A tyrosine on one helix of the target, a bacterial HEPN domain-containing protein, lay amid a hydrophobic patch bordered by mostly basic side chains. A 76-residue minibinder was modelled over this patch and mutated step by step. All structures and binding effects described here were computed, and none was measured in a laboratory.

Target sequence: MTLPGVQQHASLAAGRWFELSLAEQLGNIGSEYERAWRWKRQGRQDYFEKAFARMLELLDLTLADRRWHNHRLKELTRLREQTCQEFNNEQRPGLSKYFLYFGILARSRA

Starting binder sequence: MKKTEEEIKKIDIFELFLDNPMALLEIFRLMDKNGDPMDGIEDMSPEEIKEKLIKFIEKNFDKFSEETRKVLEKIL

Predicted structure:
Amino acid sequence: MTLPGVQQHASLAAGRWFELSLAEQLGNIGSEYERAWRWKRQGRQDYFEKAFARMLELLDLTLADRRWHNHRLKELTRLREQTCQEFNNEQRPGLSKYFLYFGILARSRA
Amino acid sequence: MKKTEEEIKKIDIFELFLDNPMALLEIFRLMDKNGDPMDGIEDMSPEEIKEKLIKFIEKNFDKFSEETRKVLEKIL
């Protein structure tokens, strides 16, 4: 994701975001997830907070995507909760392979 | 039960996990916990990833939550 300044770019990011498949959305969220964990491990709190906020913005855009307002919405909401819990409970970054899976599959099916 | 390479090629798990992301998350978490992580996934083909996932699911089926088992029954 190339958009800094979460609030100023939300509507533009939402437009391009809603053109992506779910797998593509999950892969892009994974990129911010990896950056957030990288900064957190390095003790770079300010960089971590910015990457974490961007990751949550993308997750929230996915939850706002009406194409997933079916049985997927409950599942995606739980995913957001699990992602937040991972950072809050200082667990291992267990979602790395999960997000990467969809990034890989989205590119192979493009 | 062990699926052959040919049988595995016919299973379409991609849509299953798009529909059931928490099931896939549980699978990867269990792989890490059991010391059987999918290291180097970024260098794997989609078919290699699928093969490893299905074999892990078959081997560890009883360890998944009831909710995840119901999802996974569609591919076993």

That tyrosine, Tyr101, was surrounded by the binder's Leu24, Phe28, Ile49 and Leu53. At the margins, the target's Arg72, Lys97 and Arg109 formed salt bridges with binder carboxylates. Each step mutated the working design, meaning the best binder found up to that point.

The first step, Met22Tyr, replaced a helix 3 methionine that lay against the target's Glu75, Arg78, Leu79 and Gln82. Introduced into the binder, it lowered the predicted affinity and was dropped. The tyrosine retained only Glu75 and Arg78, and polar links to the target's His71 and Arg72 were lost elsewhere. A rigid ring may have fitted less easily than a flexible chain.

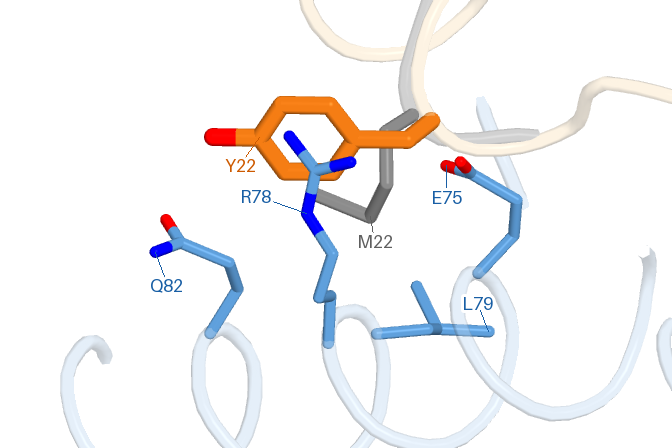
Met22Tyr, with the old side chain in gray, the new in orange, and target Glu75, Arg78, Leu79 and Gln82 in blue. The close-ups each come from a single predicted structure, whose polar contacts are dashed; the text follows the consensus of the predictions, so the two can differ.

Ile41Met and Glu42Asn came together in a binder loop, where the isoleucine touched the target's Lys97 and Leu100 and the glutamate grazed Leu100 and Ile104. The computed effect was a tighter hold, and both entered the working design. Met41 additionally reached the target's Tyr101, Asn42 settled against Leu100, and binder Asp36 paired with Lys97. Fuller packing probably helped, though this step could not apportion the credit.

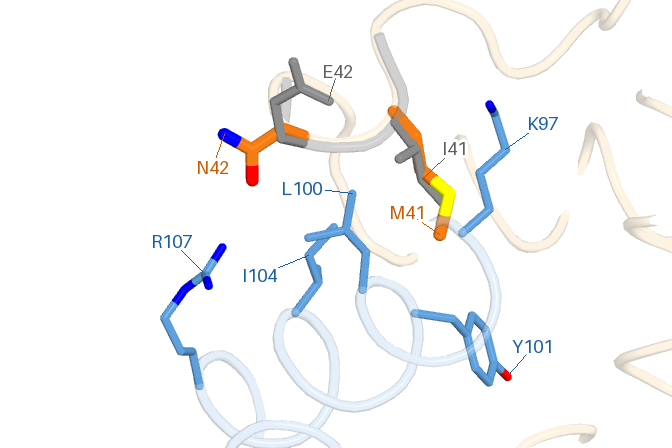
Ile41Met and Glu42Asn beside target Lys97, Leu100, Tyr101, Ile104 and Arg107.

Phe14Glu removed a helix 2 ring that rested on the target's Ala23, Leu105 and Arg109. Relative to the working design, it strengthened the modelled association and was kept. Glu14 touched only Leu105, while packing shifted around binder helix 4. The contacts did not explain the gain, although an acid might have suited the basic surroundings even without a salt bridge.

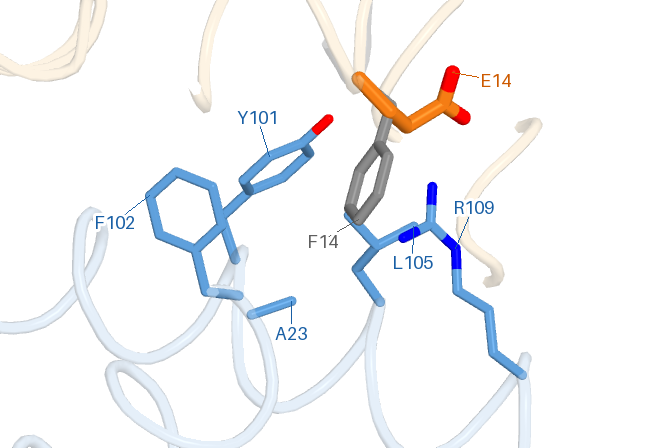
Phe14Glu with target Ala23, Tyr101, Phe102, Leu105 and Arg109.

Asp19Gln was combined with Phe28Tyr. The aspartate had hydrogen-bonded to the target's His71 and paired with Arg72, while the phenylalanine lay on its Lys97, Tyr98 and Tyr101. For the binder carrying both, predicted association was strongly disfavored, and neither was retained. Tyr28 kept the same neighbours, and Gln19 still bonded to His71 but lacked the salt bridge. The missing charge was a plausible cause, though the added hydroxyl could also have contributed.

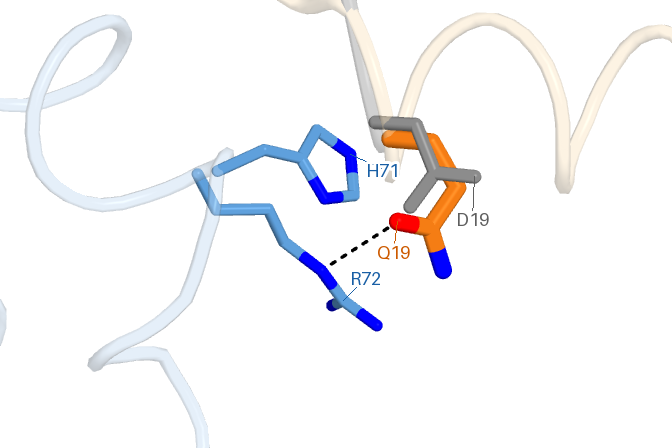
Asp19Gln beside target His71 and Arg72.

Asn20Thr and Leu24Glu changed a loop residue that skimmed the target's Glu75 and a helix 3 leucine nestled among its Tyr98, Tyr101 and Phe102. With these introduced, the computed verdict was severe impairment, and the pair was discarded. Thr20 remained peripheral, whereas Glu24 lost Tyr101. Stripping water from a carboxylate among aromatic rings was the likelier penalty, but neither mutation was tested alone.

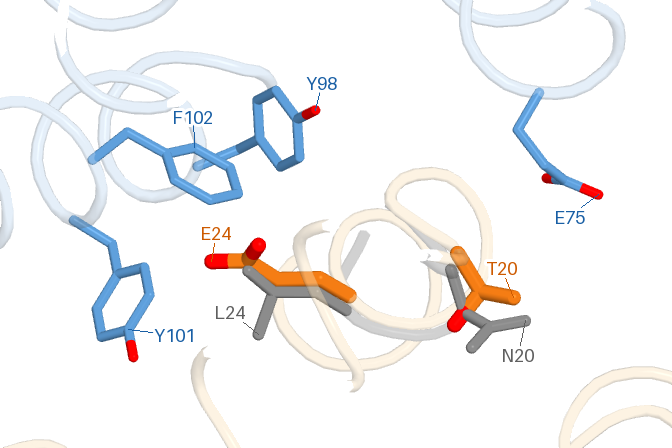
Leu24Glu and Asn20Thr with target Glu75, Tyr98, Tyr101 and Phe102.

Met41Pro replaced the loop methionine, which by then spanned the target's Lys97, Leu100, Tyr101 and Ile104. Once it was made, the binder was expected to grip far more loosely, so methionine stayed. Proline reached only Leu100. Its short ring presumably left the patch uncovered and may also have constrained the loop's backbone.

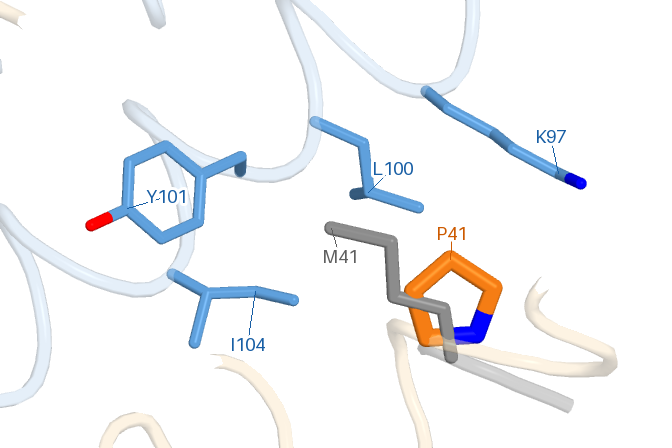
Met41Pro with target Lys97, Leu100, Tyr101 and Ile104.

Leu18Asp and Leu53Met followed. The first leucine sat against the target's Leu22, Ala23 and Phe102, and the second now only brushed Tyr101. Together the mutations gave a greatly compromised predicted affinity and were set aside. Asp18 traded its nonpolar contacts for a salt bridge to the target's Arg109 and a backbone hydrogen bond with Arg72, while Met53 leaned on Tyr101. The new polar bonds apparently did not repay the lost hydrophobic burial.

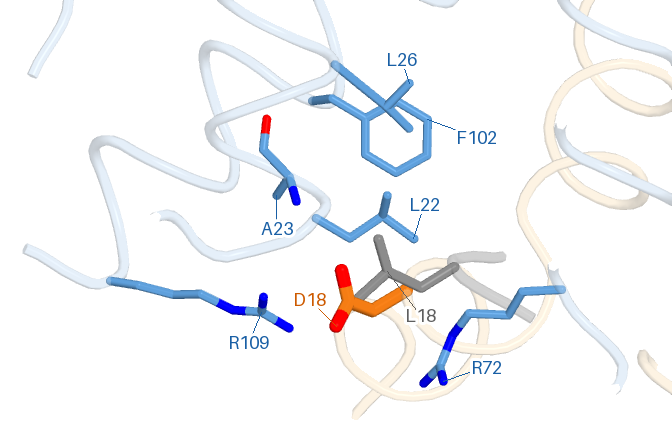
Leu18Asp among target Leu22, Ala23, Leu26, Arg72, Phe102 and Arg109.

Asn42Glu restored the original residue at a loop position touching the target's Leu100. The modelled hold was neither appreciably tighter nor looser, and asparagine remained. Glutamate kept the Leu100 contact, although binder Asp32 lost its pairing with the target's Lys97. This reversal suggested that Met41 had supplied most of the earlier loop gain.

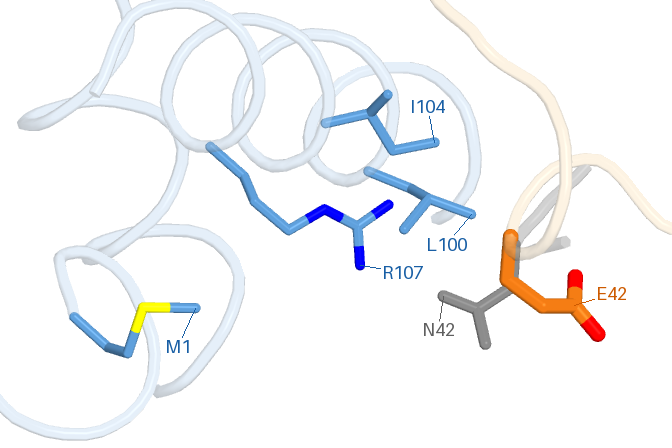
Asn42Glu with target Met1, Leu100, Ile104 and Arg107.

Asp19Lys reversed the charge facing the target's His71 and Arg72. Compared with the working design, it weakened the predicted association and was not adopted. Lysine made only a backbone hydrogen bond with His71. Like glutamine before it, it forfeited the Arg72 salt bridge, which pointed to a preference for an acid here.

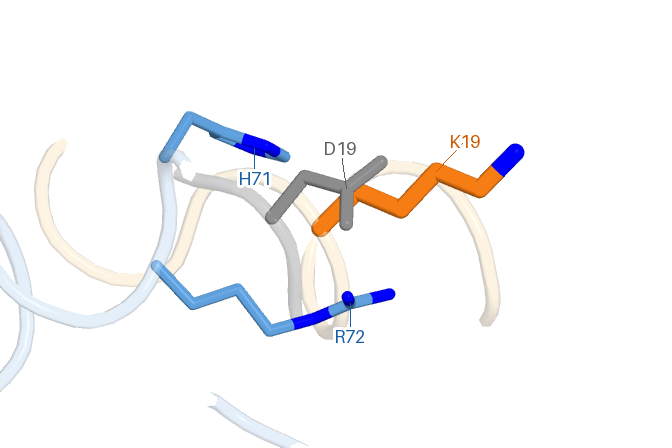
Asp19Lys beside target His71 and Arg72.

Met41Phe placed a ring where methionine lay across the target's Lys97, Leu100, Tyr101 and Ile104. For this binder, association was computed to be less favorable, and the working design stood. Phenylalanine touched the same residues, so the contacts alone gave no explanation. Perhaps a long, flexible chain followed this surface better than a ring or a branched side chain.

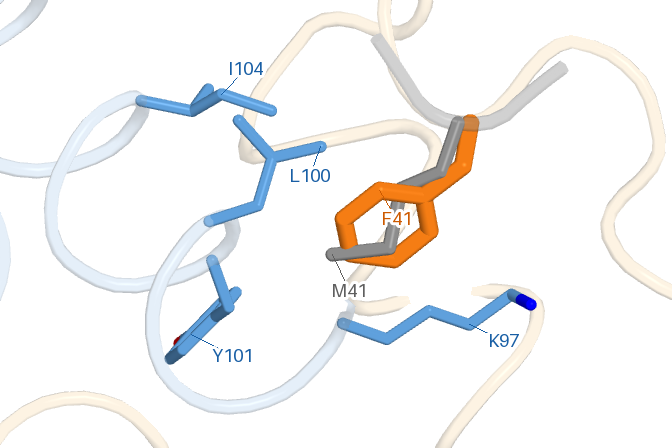
Met41Phe with target Lys97, Leu100, Tyr101 and Ile104.

Met38Tyr altered another loop methionine, one resting on the target's Lys97. The predicted verdict for binding was impairment, and the mutation was left behind. Tyrosine also met Lys97, leaving the cause unclear, though it may have conformed less well to the lysine's aliphatic stem.

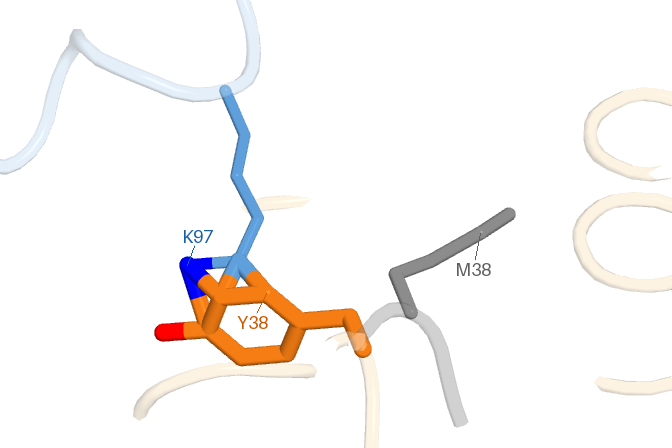
Met38Tyr beside target Lys97.

Ile49Val trimmed one carbon from a helix 4 side chain that bridged the target's Tyr101 and Ile104. So altered, the binder was expected to grip more loosely, and isoleucine was retained. Valine kept Tyr101 but fell short of Ile104. Binder Leu53 gained contact with Tyr101, seemingly without making up the loss.

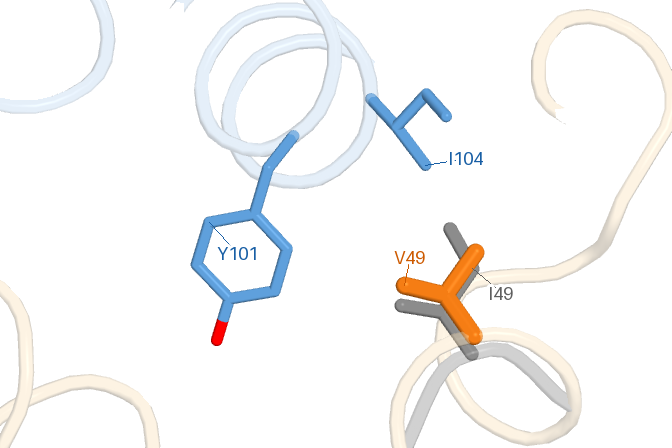
Ile49Val with target Tyr101 and Ile104.

Leu18Asp was then made alone, again removing the leucine from the target's Leu22, Ala23 and Phe102. It gave a reduced predicted affinity and was rejected. Aspartate again turned to the target's Arg109 and Arg72, while binder Glu15 lost its salt bridge to Arg72. This supported a need for nonpolar packing at position 18, and the milder penalty hinted that Leu53Met had added to the earlier one.

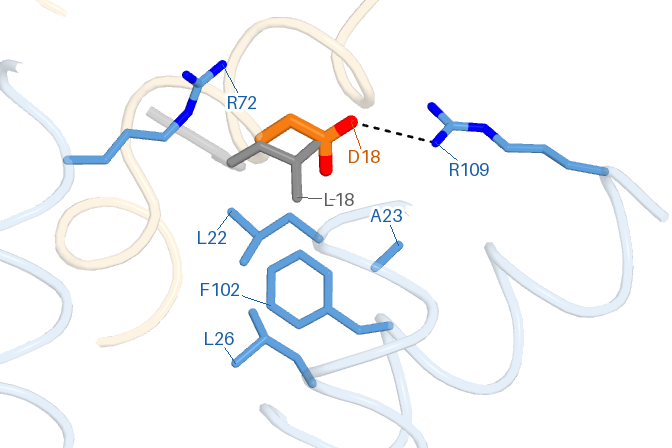
Leu18Asp with target Leu22, Ala23, Leu26, Arg72, Phe102 and Arg109.

Met22Arg put a positive charge where methionine met the target's Glu75, Arg78, Leu79 and Gln82. The effect in the model was a tighter hold, and arginine joined the working design. It formed a salt bridge with Glu75 and lay along Arg78 despite their like charges. Binder Glu67 no longer sat close to Glu75, and binder Glu14 now paired with the target's Arg109. Since arginine, like tyrosine, gave up Leu79 and Gln82, better charge matching probably made the difference.

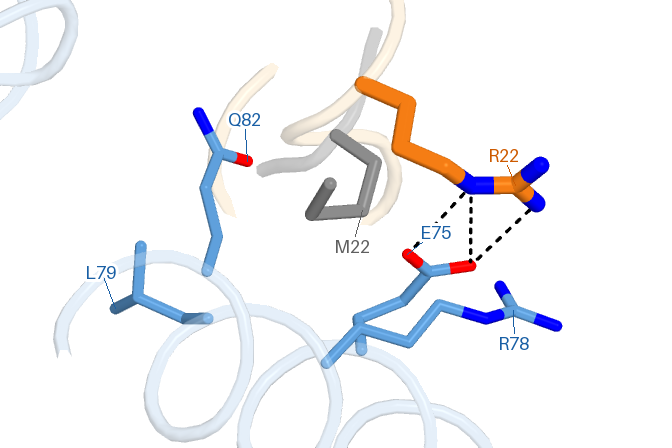
Met22Arg with target Glu75, Arg78, Leu79 and Gln82.

Met44Leu exchanged a loop residue in only glancing contact with the target's Ile104. Relative to the working design, it left the predicted association essentially unaltered and was not carried forward. Leucine was just as marginal, which likely explained the tolerance, although binder Asp36 lost its salt bridge to the target's Lys97.

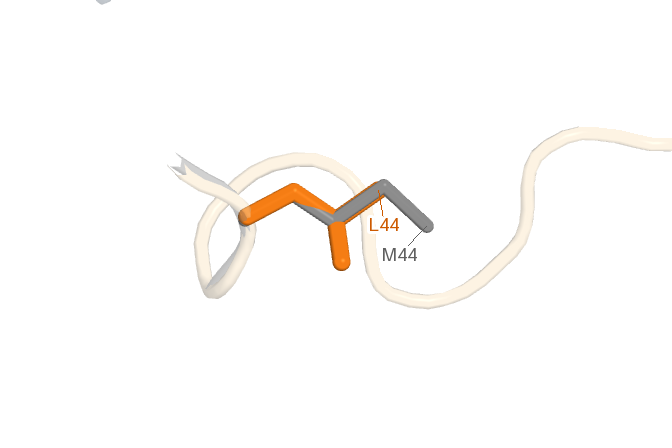
Met44Leu, with no target residue near enough to be drawn.

Ile49Trp enlarged the helix 4 side chain seated on the target's Tyr101 and Ile104. For the binder carrying it, computed association was heavily disfavored, and isoleucine stayed. Tryptophan touched Tyr101 and Leu105 but not Ile104, and binder Pro46 and Leu53 both lost contacts. The indole probably displaced the helix at a site that isoleucine filled better than either a smaller or a larger residue.

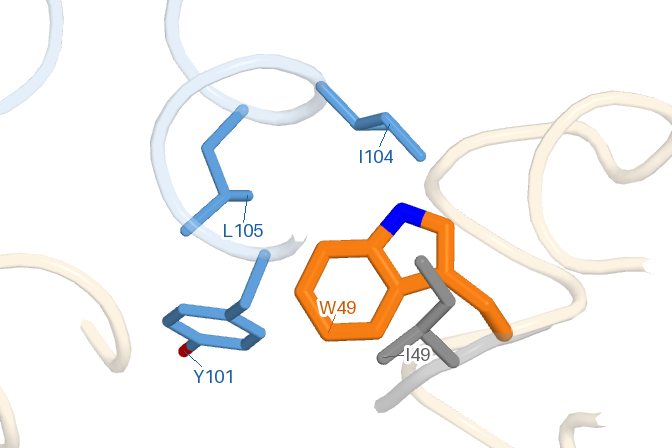
Ile49Trp with target Tyr101, Ile104 and Leu105.

The best design overall carried Phe14Glu, Met22Arg, Ile41Met and Glu42Asn. It was predicted to bind far better than the starting binder, with a confidently modelled interface.

Final binder sequence: MKKTEEEIKKIDIEELFLDNPRALLEIFRLMDKNGDPMDGMNDMSPEEIKEKLIKFIEKNFDKFSEETRKVLEKIL

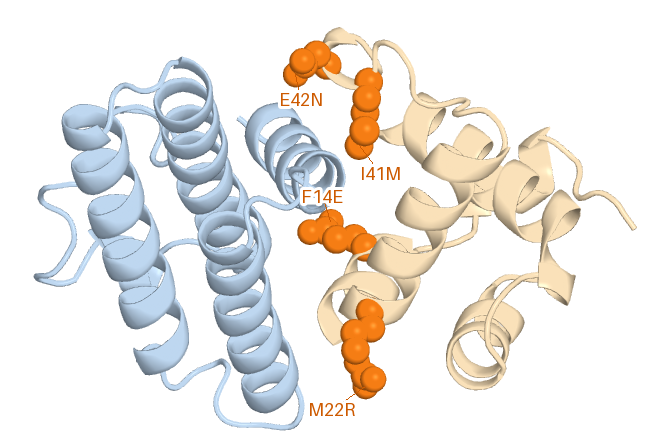
The final complex, with the target in pale blue, the binder in pale orange and the side chains that differ from the start as orange spheres.

The predictions favored a binder with a closely fitted nonpolar centre: Leu18 against the target's Leu22 and Phe102, Leu24 among its aromatic rings, flexible Met41 across Lys97, Leu100 and Tyr101, and medium-sized Ile49 on Tyr101 and Ile104. Around that centre they favored complementary charges, with acids at binder positions 14 and 19 facing the target's Arg109 and Arg72, and arginine at 22 facing its Glu75. Binder positions 42 and 44 tolerated the substitutions tried. The predictions argued against an acid at 18 and probably at 24, loss of the acid at 19, the aromatic replacements at 22, 38 and 41, proline at 41, and either shrinking or greatly enlarging the side chain at 49.